Designing a minibinder against Dictyostelium glycoprotein 24A

Our target is glycoprotein 24A from Dictyostelium discoideum, represented by this sequence: MVDLKITLVNEDGESTISGKGHPLPAPLIFPPIYIFRFTQYQTEGKLWDKNEFQIKSGKIEFDGEEYDIPESKGTWSKDDEENAIDVNLHLFRPPEKFFPKN

We start from a helical minibinder of 71 residues: MKIYSKDEFYDIIEEYYRKVFKKYGPNAGNVLEFIDQAKAIIRKDYDAGDIEEANEALHEFIEQMDEGLAQ

Here is the predicted structure of the unmutated complex.
Amino acid sequence: MVDLKITLVNEDGESTISGKGHPLPAPLIFPPIYIFRFTQYQTEGKLWDKNEFQIKSGKIEFDGEEYDIPESKGTWSKDDEENAIDVNLHLFRPPEKFFPKN
Amino acid sequence: MKIYSKDEFYDIIEEYYRKVFKKYGPNAGNVLEFIDQAKAIIRKDYDAGDIEEANEALHEFIEQMDEGLAQ
Repeated sequence: MVDLKITLVNEDGESTISGKGHPLPAPLIFPPIYIFRFTQYQTEGKLWDKNEFQIKSGKIEFDGEEYDIPESKGTWSKDDEENAIDVNLHLFRPPEKFFPKN
Repeated sequence: MKIYSKDEFYDIIEEYYRKVFKKYGPNAGNVLEFIDQAKAIIRKDYDAGDIEEANEALHEFIEQMDEGLAQ
């Protein structure tokens, strides 16, 4: 696991989650959803107050790479069994090294 | 790989909007947002003159849409 940070901007301002994490394999659904699992994390901002959110813009920082998140939607959920948080984003063509092909 | 011009790119995007509305109607929301996102990303490559990169992205988009709409 490596440092992972997601910055999301909406009408309420900037929100972040950062810590240790990794992407999960892409599910076979349409439109595609990408899942970022955090196991050691800190959150800031109001976006995390709701499980579903609108995104005006954002950024993913993973393993020394950046990916700009366009206007979109996302969700987050907590996996109590693994003590982890999953952030679910609809992305088009994220960098291949983030997500191994099935 | 066929190389599409910027004008052809916009025509292709409009055709997918029409297909999505036809298939899903009022429930098209998430798929329409995916098209919007892909359009914005691909347009940036065309505007920067990165035609080959734009076309790699456009062909991937077409493939994903065709697979998704076939369900």

The site is made mostly of loops. The target's Phe30, Pro31 and Pro32 form a nonpolar patch, and another loop presents His90, Leu91, Phe92 and Arg93. The binder lays its second and third helices across both, surrounding Phe92 with hydrophobic side chains and pairing glutamates with Arg93 and with Lys73, on a target strand.

Every structure and outcome we discuss is a computational prediction, and none comes from an experiment. Each mutant is made from the running best, initially the starting design, and replaces it only by improving on it.

1. We begin with Glu60Gln, in the binder's third helix, where the glutamate lies against the target's Arg93 and forms a salt bridge with it. Predicted affinity falls. The mutant has no reliable bound structure to inspect, but glutamine keeps the shape while dropping the charge, so it probably gives up the salt bridge and supplies nothing in exchange.

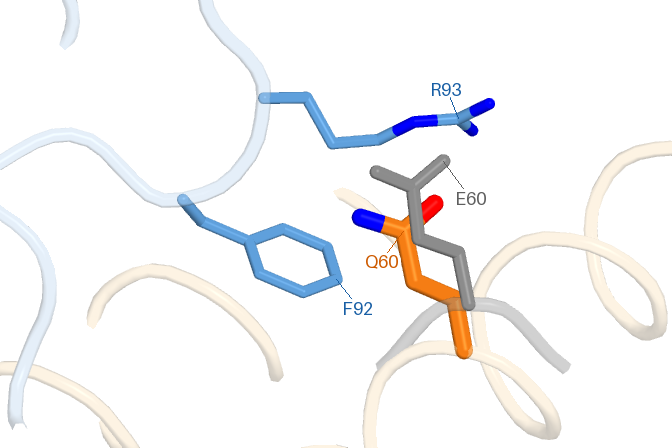
Glu60Gln beside the target's Phe92 and Arg93, with the old side chain in gray, the new one in orange and target residues in blue. Here and below, any dashes link polar atoms that lie close in one sampled model; the description keeps to bonds found in a majority of the models.

2. Glu60Tyr replaces the same partner of Arg93 with an aromatic residue. Computed binding is about unchanged, and we keep the starting design. The tyrosine rests against the target's Phe92, Arg93 and Pro94, while the binder's Glu33 loses its packing against Lys73. The ring's broader contact seems to make up for the missing salt bridge.

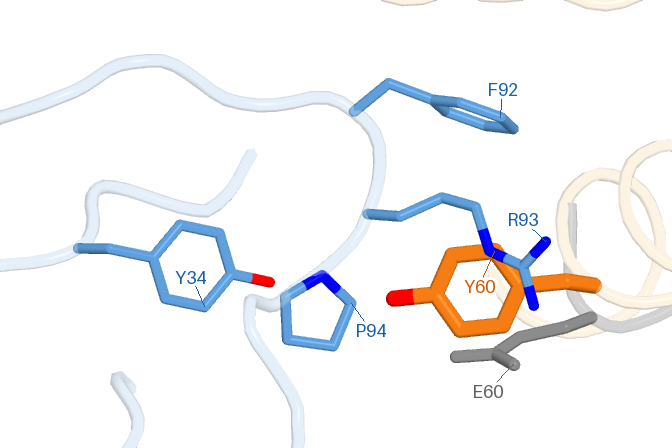
Glu60Tyr with the target's Tyr34, Phe92, Arg93 and Pro94.

3. Phe34Val takes us to the second helix, where the binder's phenylalanine touches the target's Pro31, Pro32 and Phe92. The mutation is predicted to destabilize the complex, and no dependable arrangement of the two chains emerges. Valine is hydrophobic too, but likely too short to span both loops as the ring does.

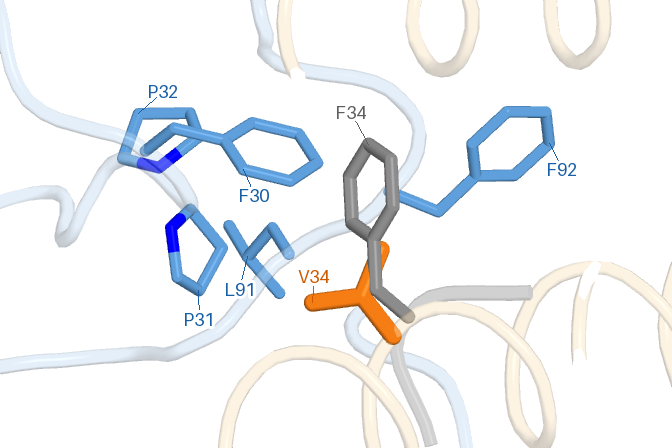
Phe34Val among the target's Phe30, Pro31, Pro32, Leu91 and Phe92.

4. Now take Phe61Gln + Gln64Asp, both in the third helix. Phe61 sits against the target's Phe92, and Gln64 only grazes Phe30, Pro32 and Phe92. Computed binding goes down, with the binder's placement uncertain. Removing a ring and putting a charge near nonpolar surface could each be costly, and we cannot separate them here.

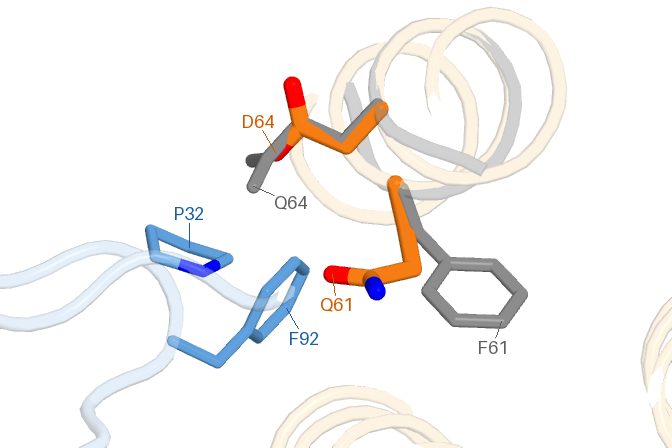
Phe61Gln + Gln64Asp, overlaid on the earlier design's pose, with the target's Pro32 and Phe92.

5. Glu56Arg + Phe61His changes a third-helix glutamate that brushes the target's Arg93, along with the same phenylalanine beside Phe92. Predicted affinity decreases. Without trustworthy new contacts, we can only infer why: arginine may repel Arg93, and histidine, although aromatic, is a smaller and more polar partner for Phe92.

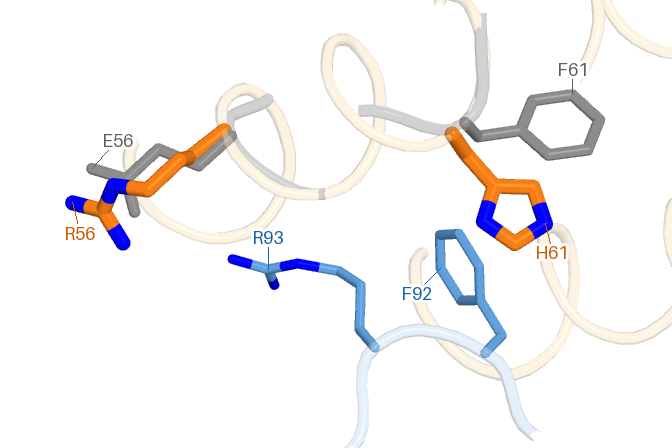
Glu56Arg + Phe61His, placed on the earlier design's pose, near the target's Phe92 and Arg93.

6. In Asn30Val + Glu60Gln, the second-helix asparagine starts out against the target's Pro31, and the glutamate is again the one paired with Arg93. Together the mutations are predicted to destabilize the complex, and its geometry is unresolved. Glu60Gln is unfavorable alone, so we learn only that valine at position 30 does not rescue it.

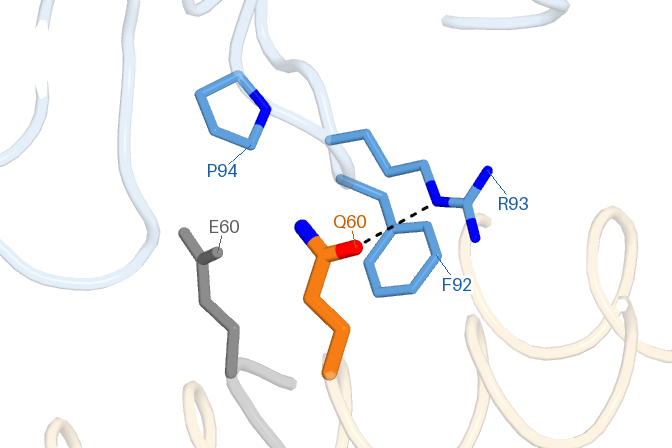
The Glu60Gln mutation of this pair, with the target's Phe92, Arg93 and Pro94.

7. Ala38Val + Gly68Ile enlarges two small binder residues. Ala38, in the second helix, touches the target's Phe92, while Gly68, in the third, scarcely reaches Phe30. Here predicted affinity falls, and we get no convincing bound model. A branched side chain may crowd Phe92 where alanine fits, though the isoleucine could also be responsible.

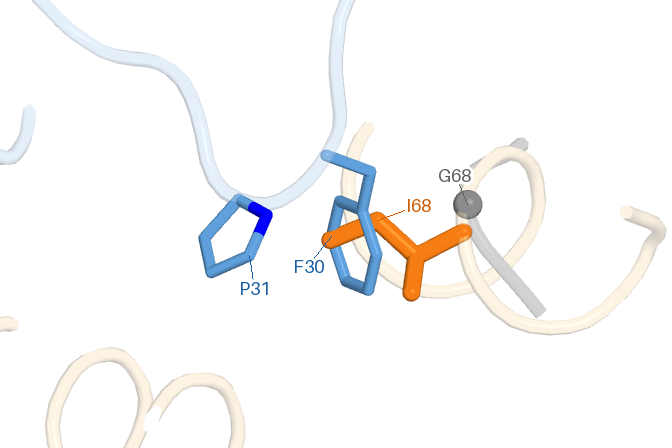
Gly68Ile, superimposed on the earlier design's pose, beside the target's Phe30 and Pro31.

8. Glu53Asp + Glu56Gln alters two third-helix neighbors of the target's Arg93. Glu53 makes a salt bridge with it, and Glu56 makes only glancing contact. Predicted affinity holds about level, so neither mutation is kept. Both new residues merely skim the arginine. The shorter aspartate loses the salt bridge, which suggests that this pairing contributes little.

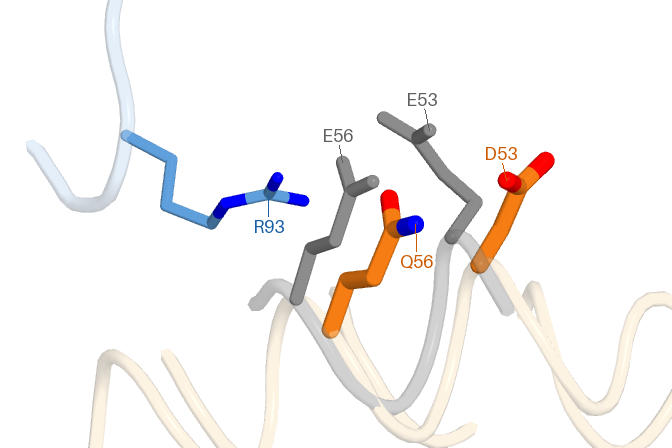
Glu53Asp + Glu56Gln with the target's Arg93.

9. Glu53Met swaps that same salt-bridging glutamate for an uncharged, flexible side chain. Computed binding stays much the same, and the starting design remains the running best. Methionine makes no lasting contact with the target. The bridge from position 53 looks dispensable, perhaps because the binder's Glu60 still pairs with Arg93.

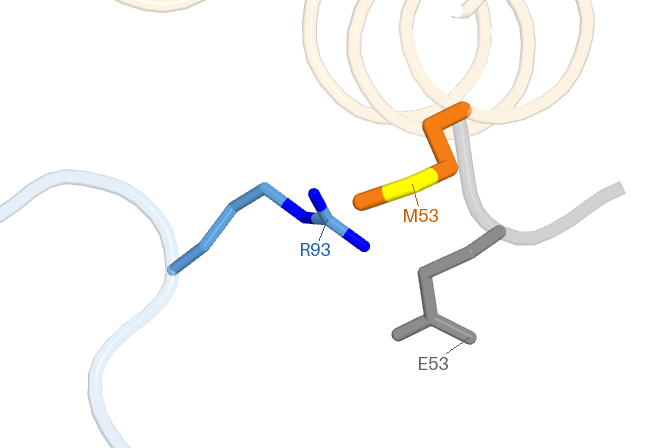
Glu53Met with the target's Arg93.

10. Consider Phe34Trp + Gln64Ile. The binder's Phe34 lies across the target's Pro31, Pro32 and Phe92, and Gln64 lightly touches Phe30, Pro32 and Phe92. Predicted affinity rises, and this mutant becomes the running best. Tryptophan keeps the old ring's contacts, reaches His90 and hydrogen bonds to the backbone of Leu91. Isoleucine settles against Pro32 and Phe92, while the binder's Gln37 stops packing against Phe92. Fuller coverage of the nonpolar surface is the likely reason, but we cannot assign it to either mutation alone.

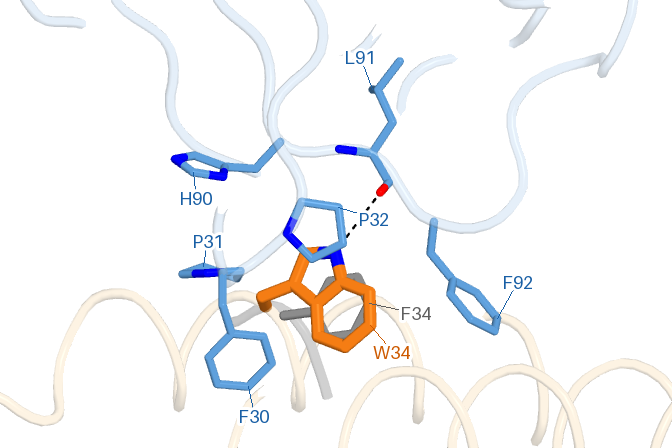
Phe34Trp among the target's Phe30, Pro31, Pro32, His90, Leu91 and Phe92.

11. On that background we have Gln37Asn + Glu60Leu. Gln37, in the second helix, now just brushes the target's Pro70, Glu71, Ser72 and His90, and Glu60 retains its salt bridge to Arg93. Computed binding goes down sharply, leaving no clear docking position. Asparagine may be too short for its site, or leucine may fit poorly where the charge used to be. The contacts do not settle the matter.

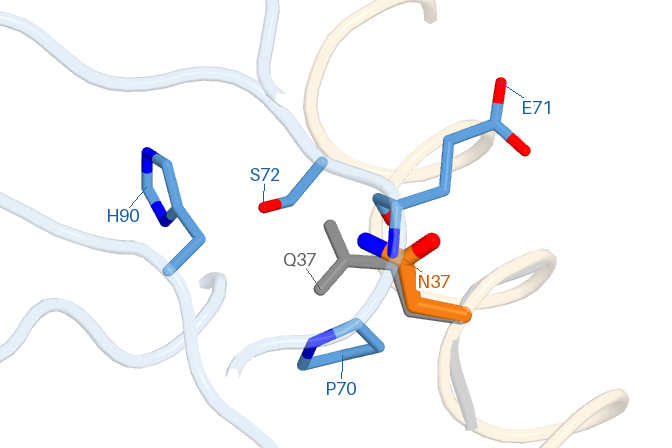
Gln37Asn, overlaid on the earlier design's pose, with the target's Pro70, Glu71, Ser72 and His90.

12. Phe61Glu changes only the third-helix ring that meets the target's Phe92. It is predicted to destabilize the complex severely, and the new contacts cannot be assigned. Burying a carboxylate against an aromatic face would mean shedding water with no countercharge in return. The mutants carrying glutamine or histidine here are also consistent with a need for a hydrophobic side chain.

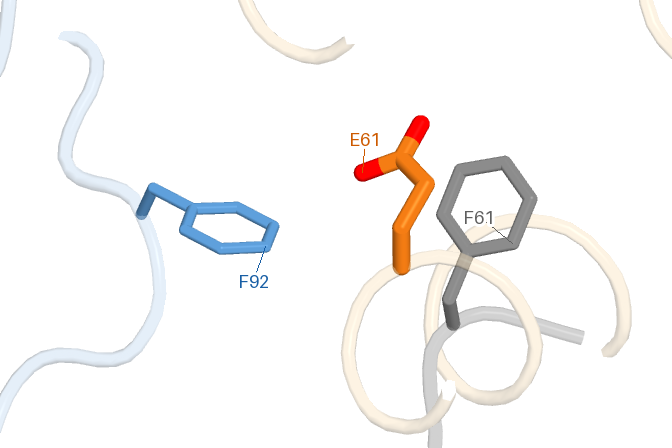
Phe61Glu beside the target's Phe92.

13. With Ile42Glu we move to a second-helix residue that also leans on the target's Phe92. Predicted affinity falls steeply. The model cannot place this binder with confidence, but the likely explanation is similar: isoleucine forms part of a nonpolar wall around Phe92, and glutamate puts a charge into that wall.

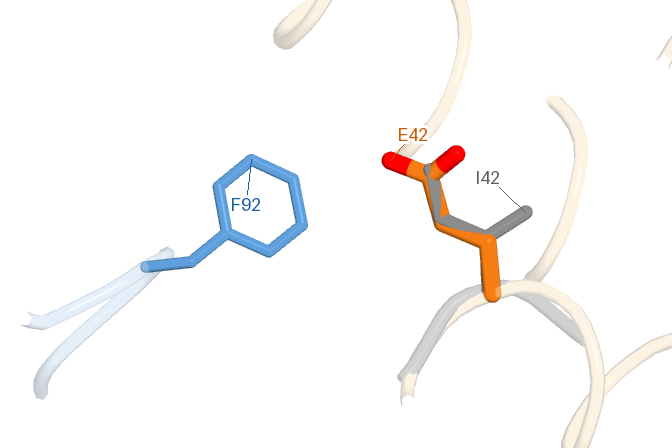
Ile42Glu, placed on the earlier design's pose, beside the target's Phe92.

14. Gln37Leu + Ala38Met makes adjacent second-helix positions more hydrophobic. Gln37 has faint contacts with the target's Pro70, Glu71, Ser72 and His90, and Ala38 abuts Phe92. We see a large decrease in predicted affinity, with no well-defined complex. Methionine may take up room that Phe92 needs, and leucine's side chain cannot hydrogen bond to the nearby target backbone. Either could account for the loss.

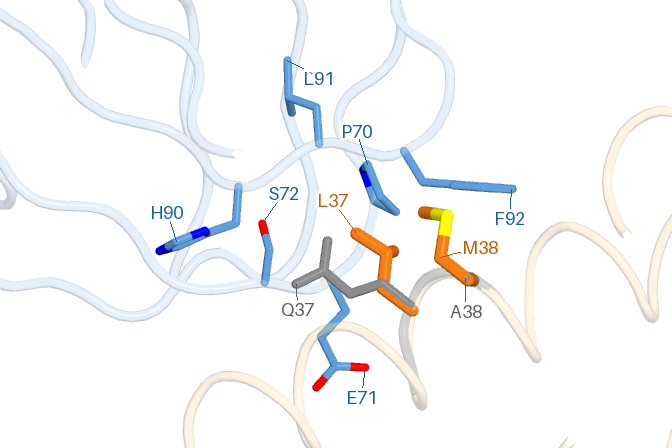
Gln37Leu + Ala38Met, set on the earlier design's pose, with the target's Pro70, Glu71, Ser72, His90, Leu91 and Phe92.

15. Glu33Gln neutralizes a second-helix glutamate that lies along the target's Lys73 and forms a salt bridge with it. Computed binding goes up, and we carry the mutation forward. Glutamine touches Ser72 and Lys73 and hydrogen bonds to the target's Gln54 and the backbone of Ser72. Elsewhere, the binder's Trp34 gains packing against Leu91, and Ile64 against Phe30. An amide can both donate and accept hydrogen bonds, which probably suits these strands better than a carboxylate does.

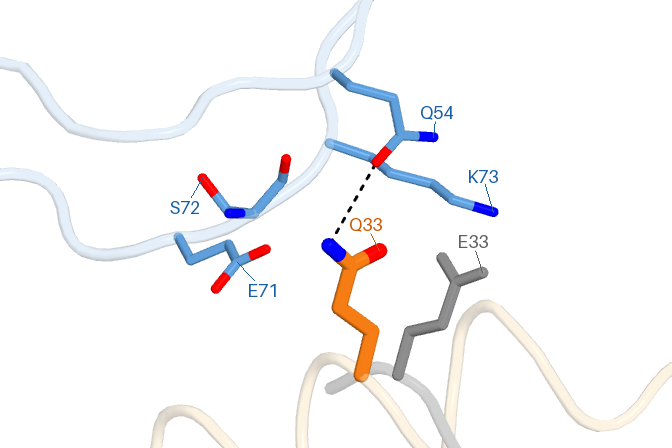
Glu33Gln with the target's Gln54, Glu71, Ser72 and Lys73.

16. Glu60Val + Glu67Gln removes two charges from the third helix. Glu60 is the familiar partner of the target's Arg93, whereas Glu67 has no persistent contact. Predicted affinity increases greatly, giving us a new running best. Yet Val60 only grazes Phe92, and Gln67 still makes no regular contact. The new interactions appear on the second helix: Asp45 forms a salt bridge with Arg93, Ile41 packs against that arginine, and Asn30 meets Lys73. Meanwhile Gln33 loses its packing with Lys73, and Trp34 loses both its packing and its hydrogen bond with Leu91. Perhaps Arg93 is freed to take a more favorable position, although the other replacements at position 60 show that removing the charge is no guarantee, and Gln67 may share the credit.

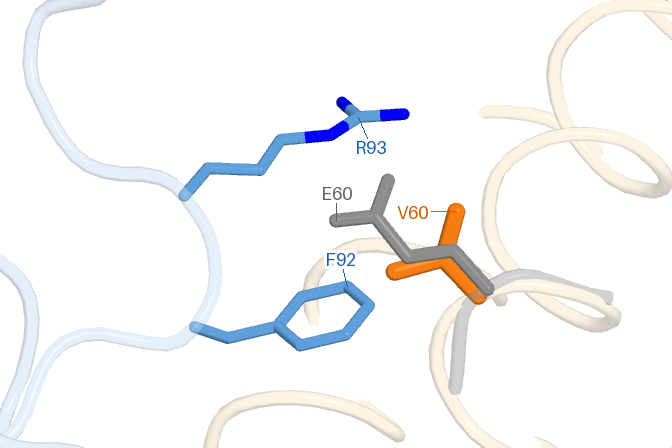
Glu60Val beside the target's Phe92 and Arg93.

17. Ala38Pro + Ile41Leu changes two second-helix residues that touch the target's Phe92, with Ile41 also contacting Arg93. Computed binding goes down by a wide margin, and the bound geometry is uncertain. Proline lacks the backbone amide hydrogen that a helix uses for bonding, so it may distort this segment. Leucine's different branching could also disturb the packing.

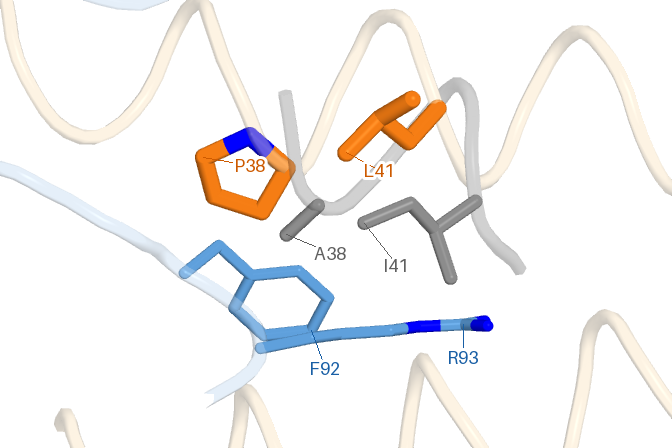
Ala38Pro + Ile41Leu with the target's Phe92 and Arg93.

18. Ala38Pro alone replaces the alanine next to the target's Phe92 and leaves Ile41 in place. This is predicted to destabilize the complex strongly, again without a reliable structure. Proline is therefore enough to cause a large loss, plausibly by disrupting the helix, and the effect of Ile41Leu by itself stays unknown.

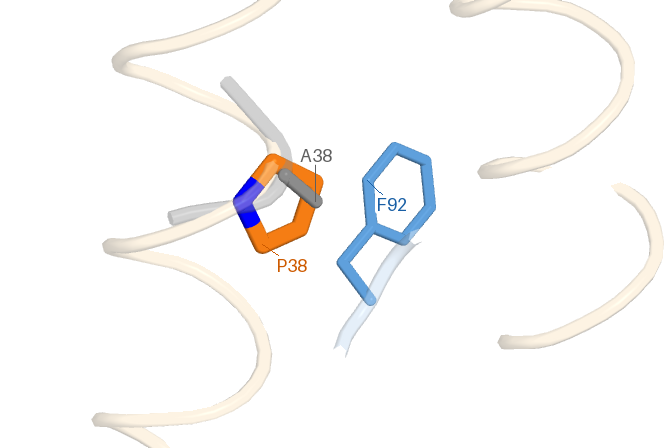
Ala38Pro beside the target's Phe92.

The best design overall is mutant 16, which carries Glu33Gln + Phe34Trp + Glu60Val + Gln64Ile + Glu67Gln. Its predicted affinity is far above that of the starting design, and its interface is modelled with confidence. Here is its sequence: MKIYSKDEFYDIIEEYYRKVFKKYGPNAGNVLQWIDQAKAIIRKDYDAGDIEEANEALHVFIEIMDQGLAQ

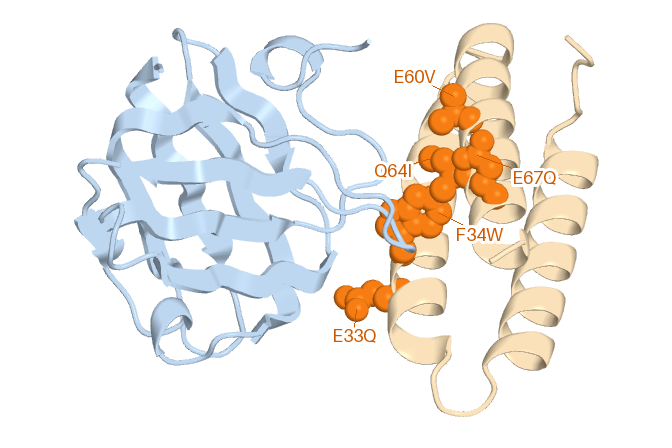
The whole final complex, with the target in pale blue, the binder in pale orange and the side chains that differ from the start as orange spheres.

So what does this target want from a binder? The predictions favor a hydrophobic pocket for its Phe92, built from the binder's Trp34, Ala38, Ile41, Ile42, Ala57 and Phe61. They favor a large aromatic residue at position 34, reaching the target's Pro31, Pro32 and His90 as well, together with a nonpolar residue at 64 against Pro32. The binder's Tyr24, Val31 and Met65 cover the target's Phe30.

Around that core, the predictions favor well-placed polar groups. In the final model, the binder's Asn30 hydrogen bonds to the target's Lys73, Gln33 to Gln54, and Gln37 to the backbone of His90 and Phe92. Asp45 supplies the salt bridge to Arg93, in a design with valine at 60 and glutamine at 67. None of the starting salt bridges appears indispensable, though the choice of replacement matters.

The predictions argue against charge at binder positions 42 and 61, a small side chain at 34, and proline at 38. Less certainly, since the evidence comes from paired mutations, they also favor keeping position 38 small, position 61 nonpolar and position 37 a glutamine.